The target is a putative beta-lactamase-inhibitor-like PepSY-like domain-containing protein from Dyadobacter.

Target sequence: MKKLASILAFLLFVATACDKDKVVDEADLPVNAKDFIEAHFPDARISQVVRDRDDLETSYDVILDNQVKLEFDKKGDCYSIESRTTEKLPDTVIPLKVLEYVQEHYPDEFITEWDKDRTDQEVRLSNRKELVFNLSGTFLRIDD

Starting nanobody, numbered sequentially rather than by an antibody scheme: EVQLVESGGGLVQAGGSLRLSCVASGIKLRKGTLAWYRQPPGNERDWVATIYRGYTKYADSVKGRFTVSRDNAKNTLYLQMNSLEPEDTATYYCWDKKNDIWGQGTLVTVSS

Folding the sequences together gives this model.
């Protein structure tokens, strides 16, 4: 008689082969994302690239050694730039009409963040104000 | 501290409409992936809709009836629910993917 000690193991279903963020090689960035970084941040080096996959799209988060964070879509188009140290972003990454508006109306401030979505774009200034523009660069409003 | 607060739930007759709101504090909804989930009584949480930078995706069961949108000025996520059916009865939650933060939920009851 040799049938005892059948312990039913609890099956832990890890059903998520998750679309996880993955640190990837710099070579995995789209070419135009690398070109954008070289053009606008010539004195900075890529410190980390994270590929973010979810149900909607693939995107790439890039951290530079000067602590600037950039986000690119799967086509390599930049849609978010943040100075994590709150230092000034290069003027060349800011759409011209947005930059001109900020320089005219906020001459003592500088831009520390820029991002856009499908409908509009936004900058954060050194005084923490957030200015919203349409995609053509026309001022819409201040967000607090 | 990050918080998400849902509102707008209630009792509605079949064929009716409701709009749910999810107000965020401590984060900018503009920059994230945000979703609606629902939990029918006695069941698991089911995905409903996702929004990312203005792009949207819907579960097959709600396509054409539900619309997700975002008001960046109010830092608010919306779910417009039309042509409601009794099987839409659930507690509805908003979710922020980046921080893995859920709201407390708002109950929607669809009566026949």
């Amino acid at each position: 008689m040799k049938k005892l000690a059948s312990i039913l193991a609890f099956l832990l279903f890890v059903a998520t082969a998750c679309d996880k963020d993955k640190v990837v090689d710099e070579a995995d960035l789209p070419v135009n994302a690398k070109d954008f970084i070289e053009a606008h941040f010539p004195d900075a080096r890529i410190s980390q690239v994270v590929r973010d996959r979810d149900d909607l799209e693939t995107s790439y988060d890039v951290i530079l050694d000067n602590q600037v964070k950039l986000e690119f879509d799967k086509k390599g188009d930049c849609y978010s730039i943040e100075s994590r140290t709150t230092e000034k972003l290069p003027d060349t990454v800011i759409p011209l009409k947005v930059l001109e508006y900020v320089q005219e109306h906020y001459p003592d401030e500088f831009i520390t963040e820029w991002d856009k979505d499908r409908t509009d774009q936004e900058v954060r200034l050194s005084n923490r104000k957030e200015l919203v523009f349409n995609l053509s660069g026309t001022f819409l409003r201040i967000d607090d | 501290e990050v918080q998400l607060v849902e509102s707008g739930g209630g009792l509605v007759q079949a064929g009716g409409s409701l709009r749910l709101s999810c107000v965020a504090s401590g984060i900018k909804l503009r920059k994230g992936t945000l979703a609606w989930y629902r939990q029918p009584p006695g069941n698991e949480r089911d995905w409903v809709a996702t929004i990312y930078r203005g792009y949207t995706k819907y579960a097959d069961s709600v396509k054409g009836r539900f619309t997700v949108s975002r008001d960046n000025a109010k830092n608010t996520l919306y779910l417009q629910m039309n042509s409601l059916e009794p099987e839409d009865t659930a507690t509805y939650y908003c979710w922020d993917k980046k921080n893995d933060i859920w709201g407390q939920g708002t109950l929607v009851t669809v009566s026949s």

Every structure and every effect on binding described here comes from computation, not from experiment.

## Tyr52Arg

What happens when Tyr52, in the starting nanobody's CDR2, becomes arginine?

The predicted effect is positive, and this variant becomes the template, the design on which further replacements are made. Tyrosine rests against target Leu56 and hydrogen-bonds to Tyr79. Arginine instead forms salt bridges with target Asp52 and Glu57 and a hydrogen bond with Ser59. A flexible cation suits these acidic neighbours, although the gain could also come from removing an ill-fitting ring.

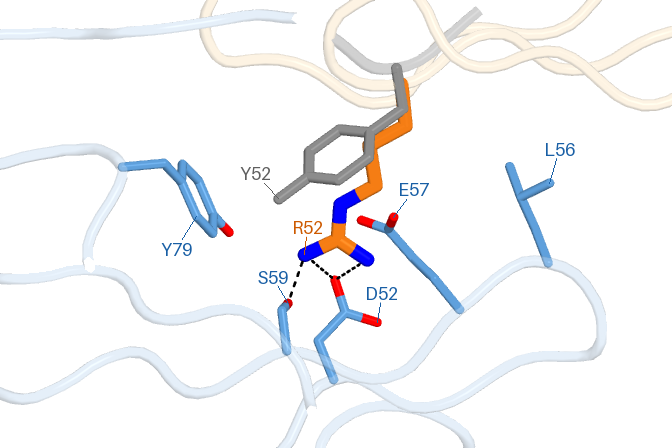
Tyr52Arg, with the old side chain gray, the new one orange, and target Asp52, Leu56, Glu57, Ser59 and Tyr79 blue. Dashes in these pictures mark polar contacts in a single prediction; the text goes by what most predictions agree on, which may be fewer bonds.

## Thr50Glu

How does the template respond to glutamate in place of CDR2 Thr50?

This replacement has a negative predicted effect and is dropped. Both side chains touch target Leu56, but glutamate also brings its charge close to target Asp54. Repulsion between the two carboxylates is a likely cost.

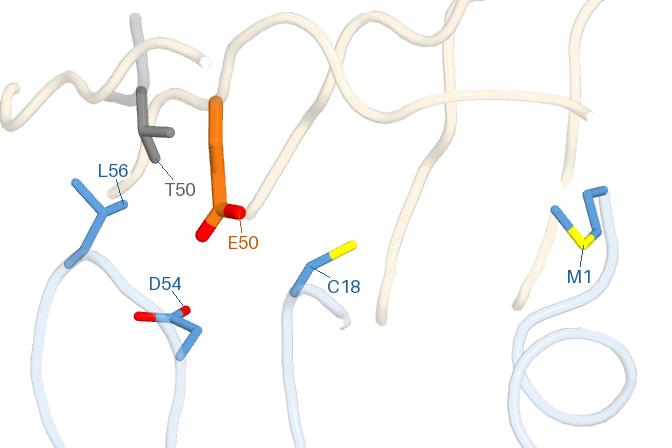
Thr50Glu beside target Met1, Cys18, Asp54 and Leu56.

## Arg30Val

In CDR1, what follows from exchanging Arg30 for valine?

The predicted effect is negative, so arginine stays. It lies against target Asp115, forms salt bridges with Asp117, Asp120 and Glu122, and hydrogen-bonds to the Asp120 backbone. Valine makes no lasting contact, probably because it is too short to reach this acidic cluster and has no charge to attract it.

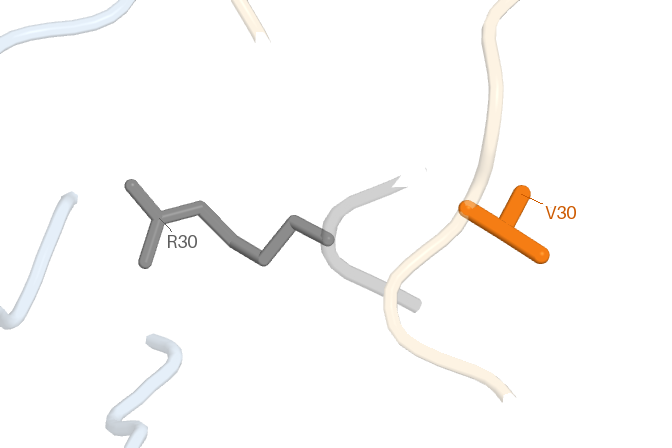
Arg30Val, with the old binder superimposed on the new pose.

## Arg53Gln

What does glutamine do in place of the binder's Arg53, in CDR2?

Its predicted effect is strongly negative, and the template is unchanged. Arginine pairs with target Glu57 and leans on Tyr79, while its backbone hydrogen-bonds to that of target Arg118. The variant cannot be placed reliably on the target, so the importance of the lost charge and reach is only an inference.

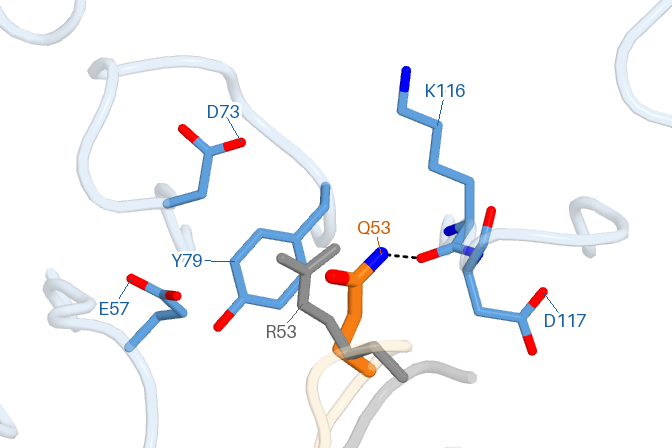
Arg53Gln with target Glu57, Asp73, Tyr79, Lys116 and Asp117.

## Thr56Ile

How does a variant fare with isoleucine replacing CDR2 Thr56?

The predicted effect is neutral, and threonine is retained. Either residue only grazes target Leu56, so the extra hydrophobic surface presumably has little to bury itself against.

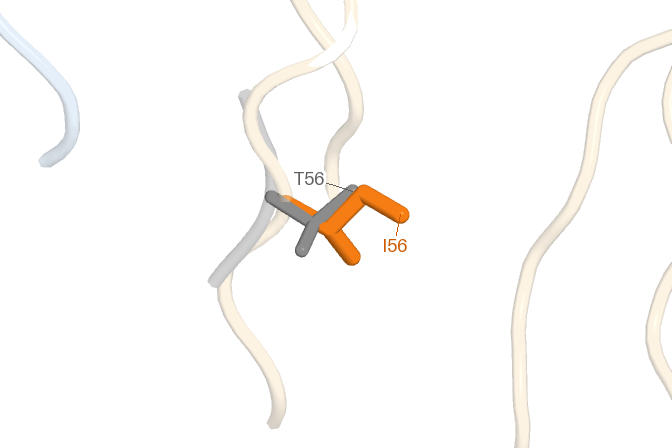
Close-up of Thr56Ile on the binder.

## Arg52Val

What if the template's Arg52, in CDR2, becomes valine?

The predicted effect is about neutral, and arginine remains. Valine gives up the polar bonds to target Asp52, Glu57 and Ser59 and sits against Leu56. Since it does about as well without a charge, the earlier gain may owe more to losing tyrosine than to adding salt bridges.

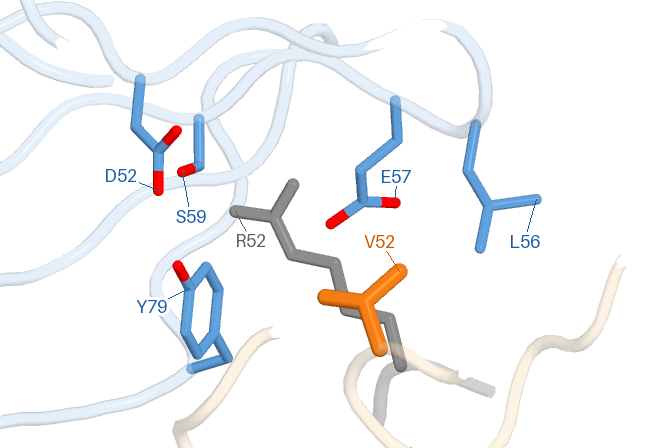
Arg52Val among target Asp52, Leu56, Glu57, Ser59 and Tyr79.

## Lys31Arg

What comes of replacing CDR1 Lys31 with arginine?

With a neutral predicted effect, this variant is not carried forward. Lysine already forms salt bridges with target Glu82 and Glu113. Arginine keeps both and turns a packing contact with target Asp115 into another. The added pairing apparently brings little, perhaps because charged groups must shed water to meet.

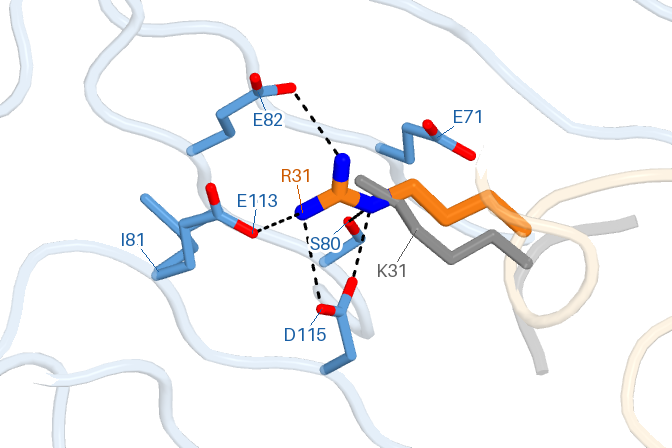
Arginine replacing Lys31 near target Glu82, Glu113 and Asp115.

## Arg30Leu

How does leucine compare with Arg30 in CDR1?

The predicted effect is negative, and the template keeps arginine. Leucine reaches target Asp117 and Glu122 but can offer them neither charge nor hydrogen bonds. The binder also shifts, and its Lys31 loses the salt bridge to target Glu82. Nonpolar contact seems a poor substitute in this acidic patch.

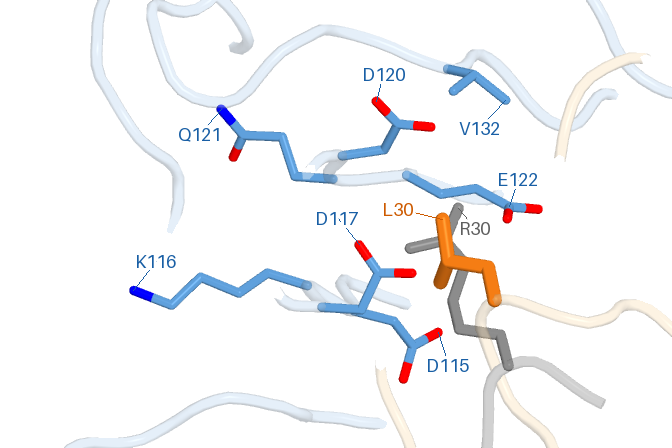
Arg30Leu near target Asp115, Asp117, Asp120 and Glu122.

## Arg30His

What is the result when the same CDR1 arginine becomes histidine?

Here too the predicted effect is negative, and the replacement is discarded. Histidine only brushes target Asp115 and Glu122, making none of arginine's salt bridges. It is polar, but shorter and mostly uncharged at neutral pH. Together with valine and leucine, it suggests that this position needs length and positive charge.

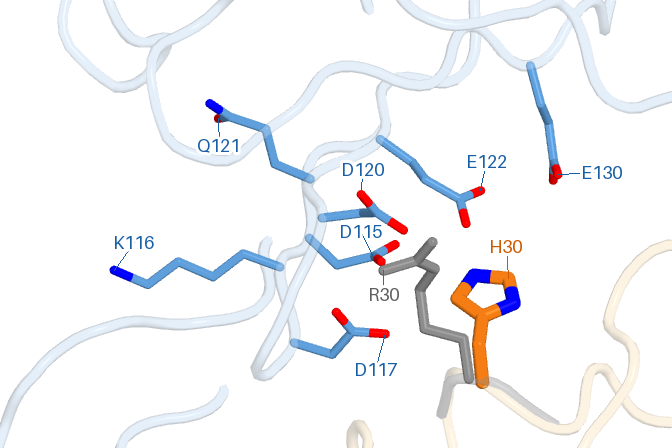
Arg30His with target Asp115, Asp117, Asp120 and Glu122.

## Arg53Asp

What happens with aspartate in place of the binder's Arg53, in CDR2?

A strongly negative predicted effect rules this variant out. No dependable model of the complex emerges, so its contacts are unknown. Aspartate cannot replace arginine's salt bridge to target Glu57 and might repel that residue. However, neutral glutamine also fares badly, so losing arginine may be explanation enough.

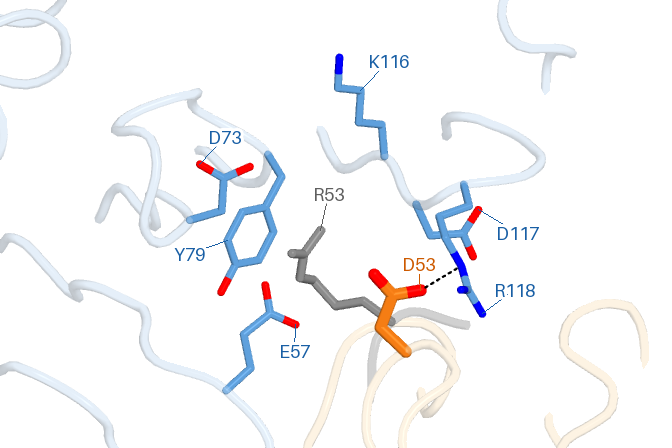
Arg53Asp with target Glu57, Tyr79, Asp117 and Arg118.

## Lys57Asn

How does changing CDR2 Lys57 to asparagine affect the design?

The predicted effect is positive, and Asn57 joins Arg52 in the template. Lysine only skims target Asp55 and Leu56, whereas asparagine hydrogen-bonds to the first and nestles against the second. Binder Thr50 also gains a hydrogen bond to target Asp55. The shorter amide seems to fit this loop more closely, even though a positive charge is lost beside an acid.

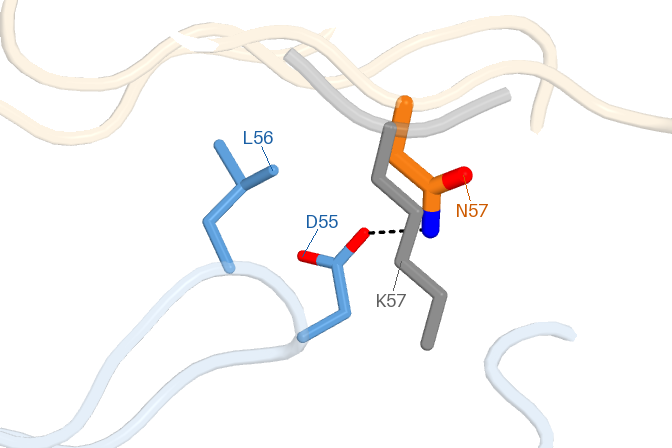
Lys57Asn next to target Asp55 and Leu56.

## Thr50Ser

On this template, what does serine do in place of CDR2 Thr50?

Serine's predicted effect is negative, so threonine stays. Contact with target Leu56 survives, but the hydrogen bond and packing with target Asp55 disappear. Both residues carry a hydroxyl, which suggests that threonine's methyl group fills space or orients that hydroxyl usefully.

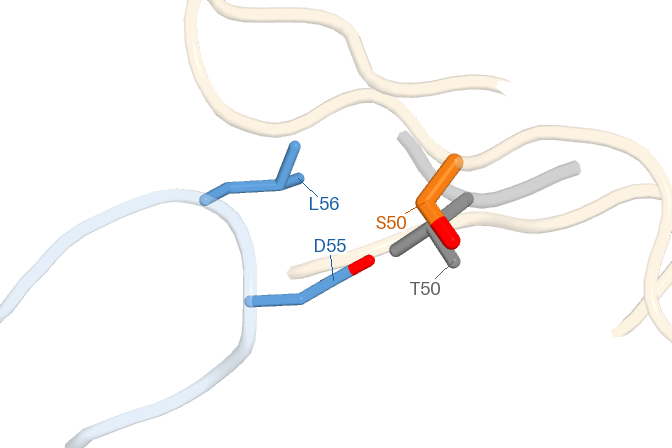
Thr50Ser next to target Asp55 and Leu56.

## Lys31Val

What follows when Lys31, in CDR1, becomes valine?

The predicted effect is positive, and Val31 enters the template. Salt bridges to target Glu82 and Glu113 give way to packing against Tyr79 and Asp115. Elsewhere, binder Lys98 gains a salt bridge to target Glu71, while binder Arg30 loses its bridge to Asp120. A compact nonpolar group beside the aromatic ring may be worth more than lysine's ion pairs, though the surrounding adjustments could also contribute.

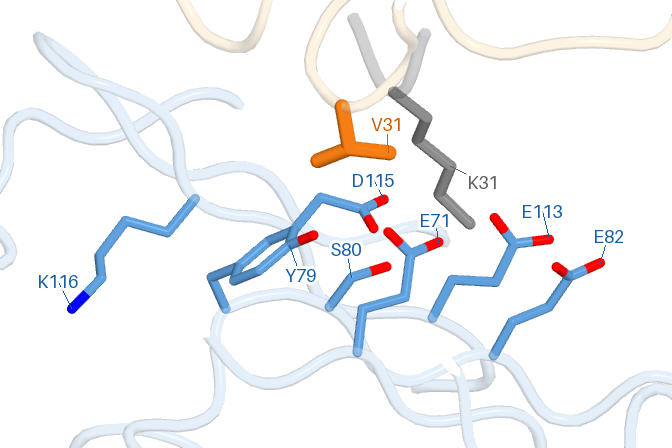
Lys31Val among target Tyr79, Glu82, Glu113 and Asp115.

## Lys97Met

In CDR3, how does methionine compare with Lys97?

The predicted effect is roughly neutral, and lysine is kept. Methionine still touches target Asp54 but forfeits salt bridges to Asp21 and Asp52 and a hydrogen bond to the backbone of target Arg53. New packing by binder Val31, Thr33 and Thr50 may compensate, or those polar bonds may contribute little.

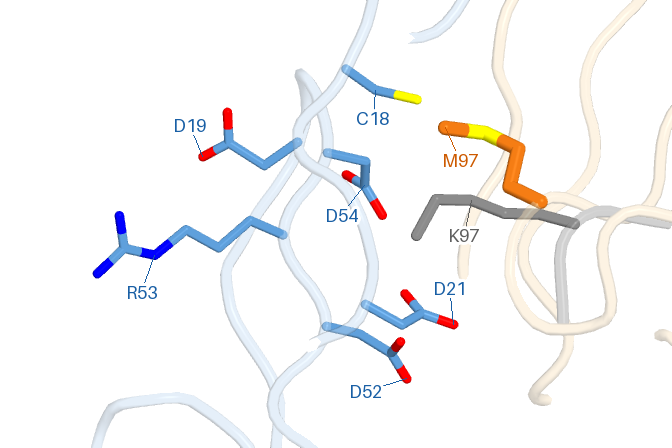
Lys97Met near target Asp21, Asp52, Arg53 and Asp54.

## Tyr55Asp

What is the effect of aspartate in place of CDR2 Tyr55?

It is predicted to be negative, and tyrosine remains. The ring lies against target Leu56 and Arg118. Aspartate keeps the Leu56 contact and forms a salt bridge with Arg118, but it also approaches target Glu57. Binder Arg52 loses its bridge to Glu57, and binder Arg53 its backbone hydrogen bond to Arg118. Loss of the ring and these disturbances probably outweigh the new ion pair.

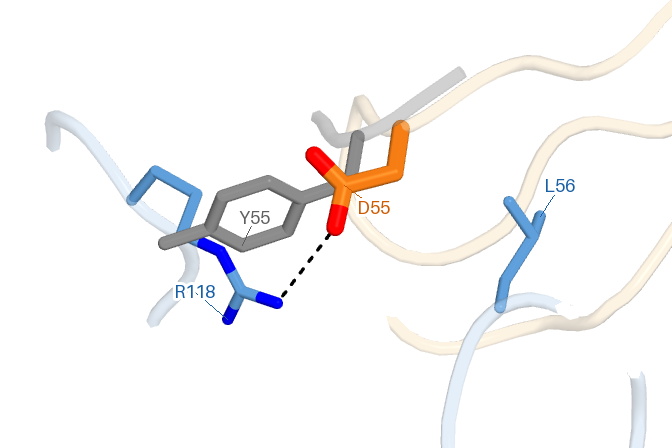
Tyr55Asp with target Leu56 and Arg118.

## Tyr55Arg

What happens if the same CDR2 tyrosine becomes arginine?

The predicted effect is strongly negative, and the template stands. The variant has no trustworthy bound arrangement, so contacts cannot explain the result. Arginine might repel target Arg118, but since either charge does harm here, tyrosine's packing against target Leu56 and Arg118 is plausibly what matters.

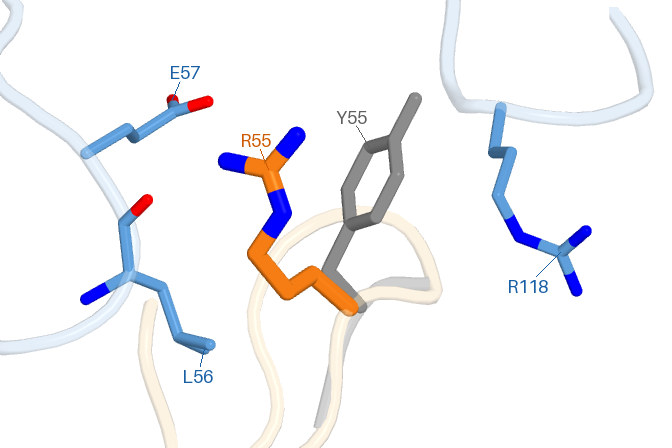
Tyr55Arg, overlaid on the template's pose, with target Leu56, Glu57 and Arg118.

## The resulting design

The best design carries Tyr52Arg, Lys57Asn and Lys31Val. Its predicted binding is far better than that of the starting nanobody, and its interface is modelled with moderate confidence.

Final sequence: EVQLVESGGGLVQAGGSLRLSCVASGIKLRVGTLAWYRQPPGNERDWVATIRRGYTNYADSVKGRFTVSRDNAKNTLYLQMNSLEPEDTATYYCWDKKNDIWGQGTLVTVSS

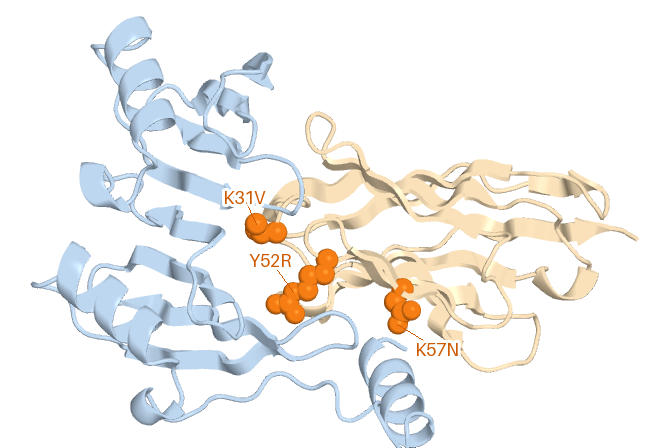
The whole final complex, with the target pale blue, the binder pale orange and the side chains that differ from the start as orange spheres.

On this largely acidic surface, the predictions favor positive charge at particular binder positions: Arg30 reaching target Asp117 and Glu122, and Arg53 pairing with Glu57 beside Tyr79. They also favor the aromatic Tyr55 against target Leu56 and Arg118.

Elsewhere they favor compact, neutral side chains: binder Val31 against target Tyr79, and binder Thr50 and Asn57 along the target loop containing Asp55 and Leu56. Binder position 52 does better with arginine than with tyrosine, and about equally well with valine. Position 56 tolerates isoleucine, and position 97 methionine.

The predictions argue against shorter, uncharged or acidic substitutes for the binder's Arg30 and Arg53 wherever these are tried, against glutamate or serine at position 50, and against either charge at position 55. An added salt bridge alone is no reliable sign of better predicted binding.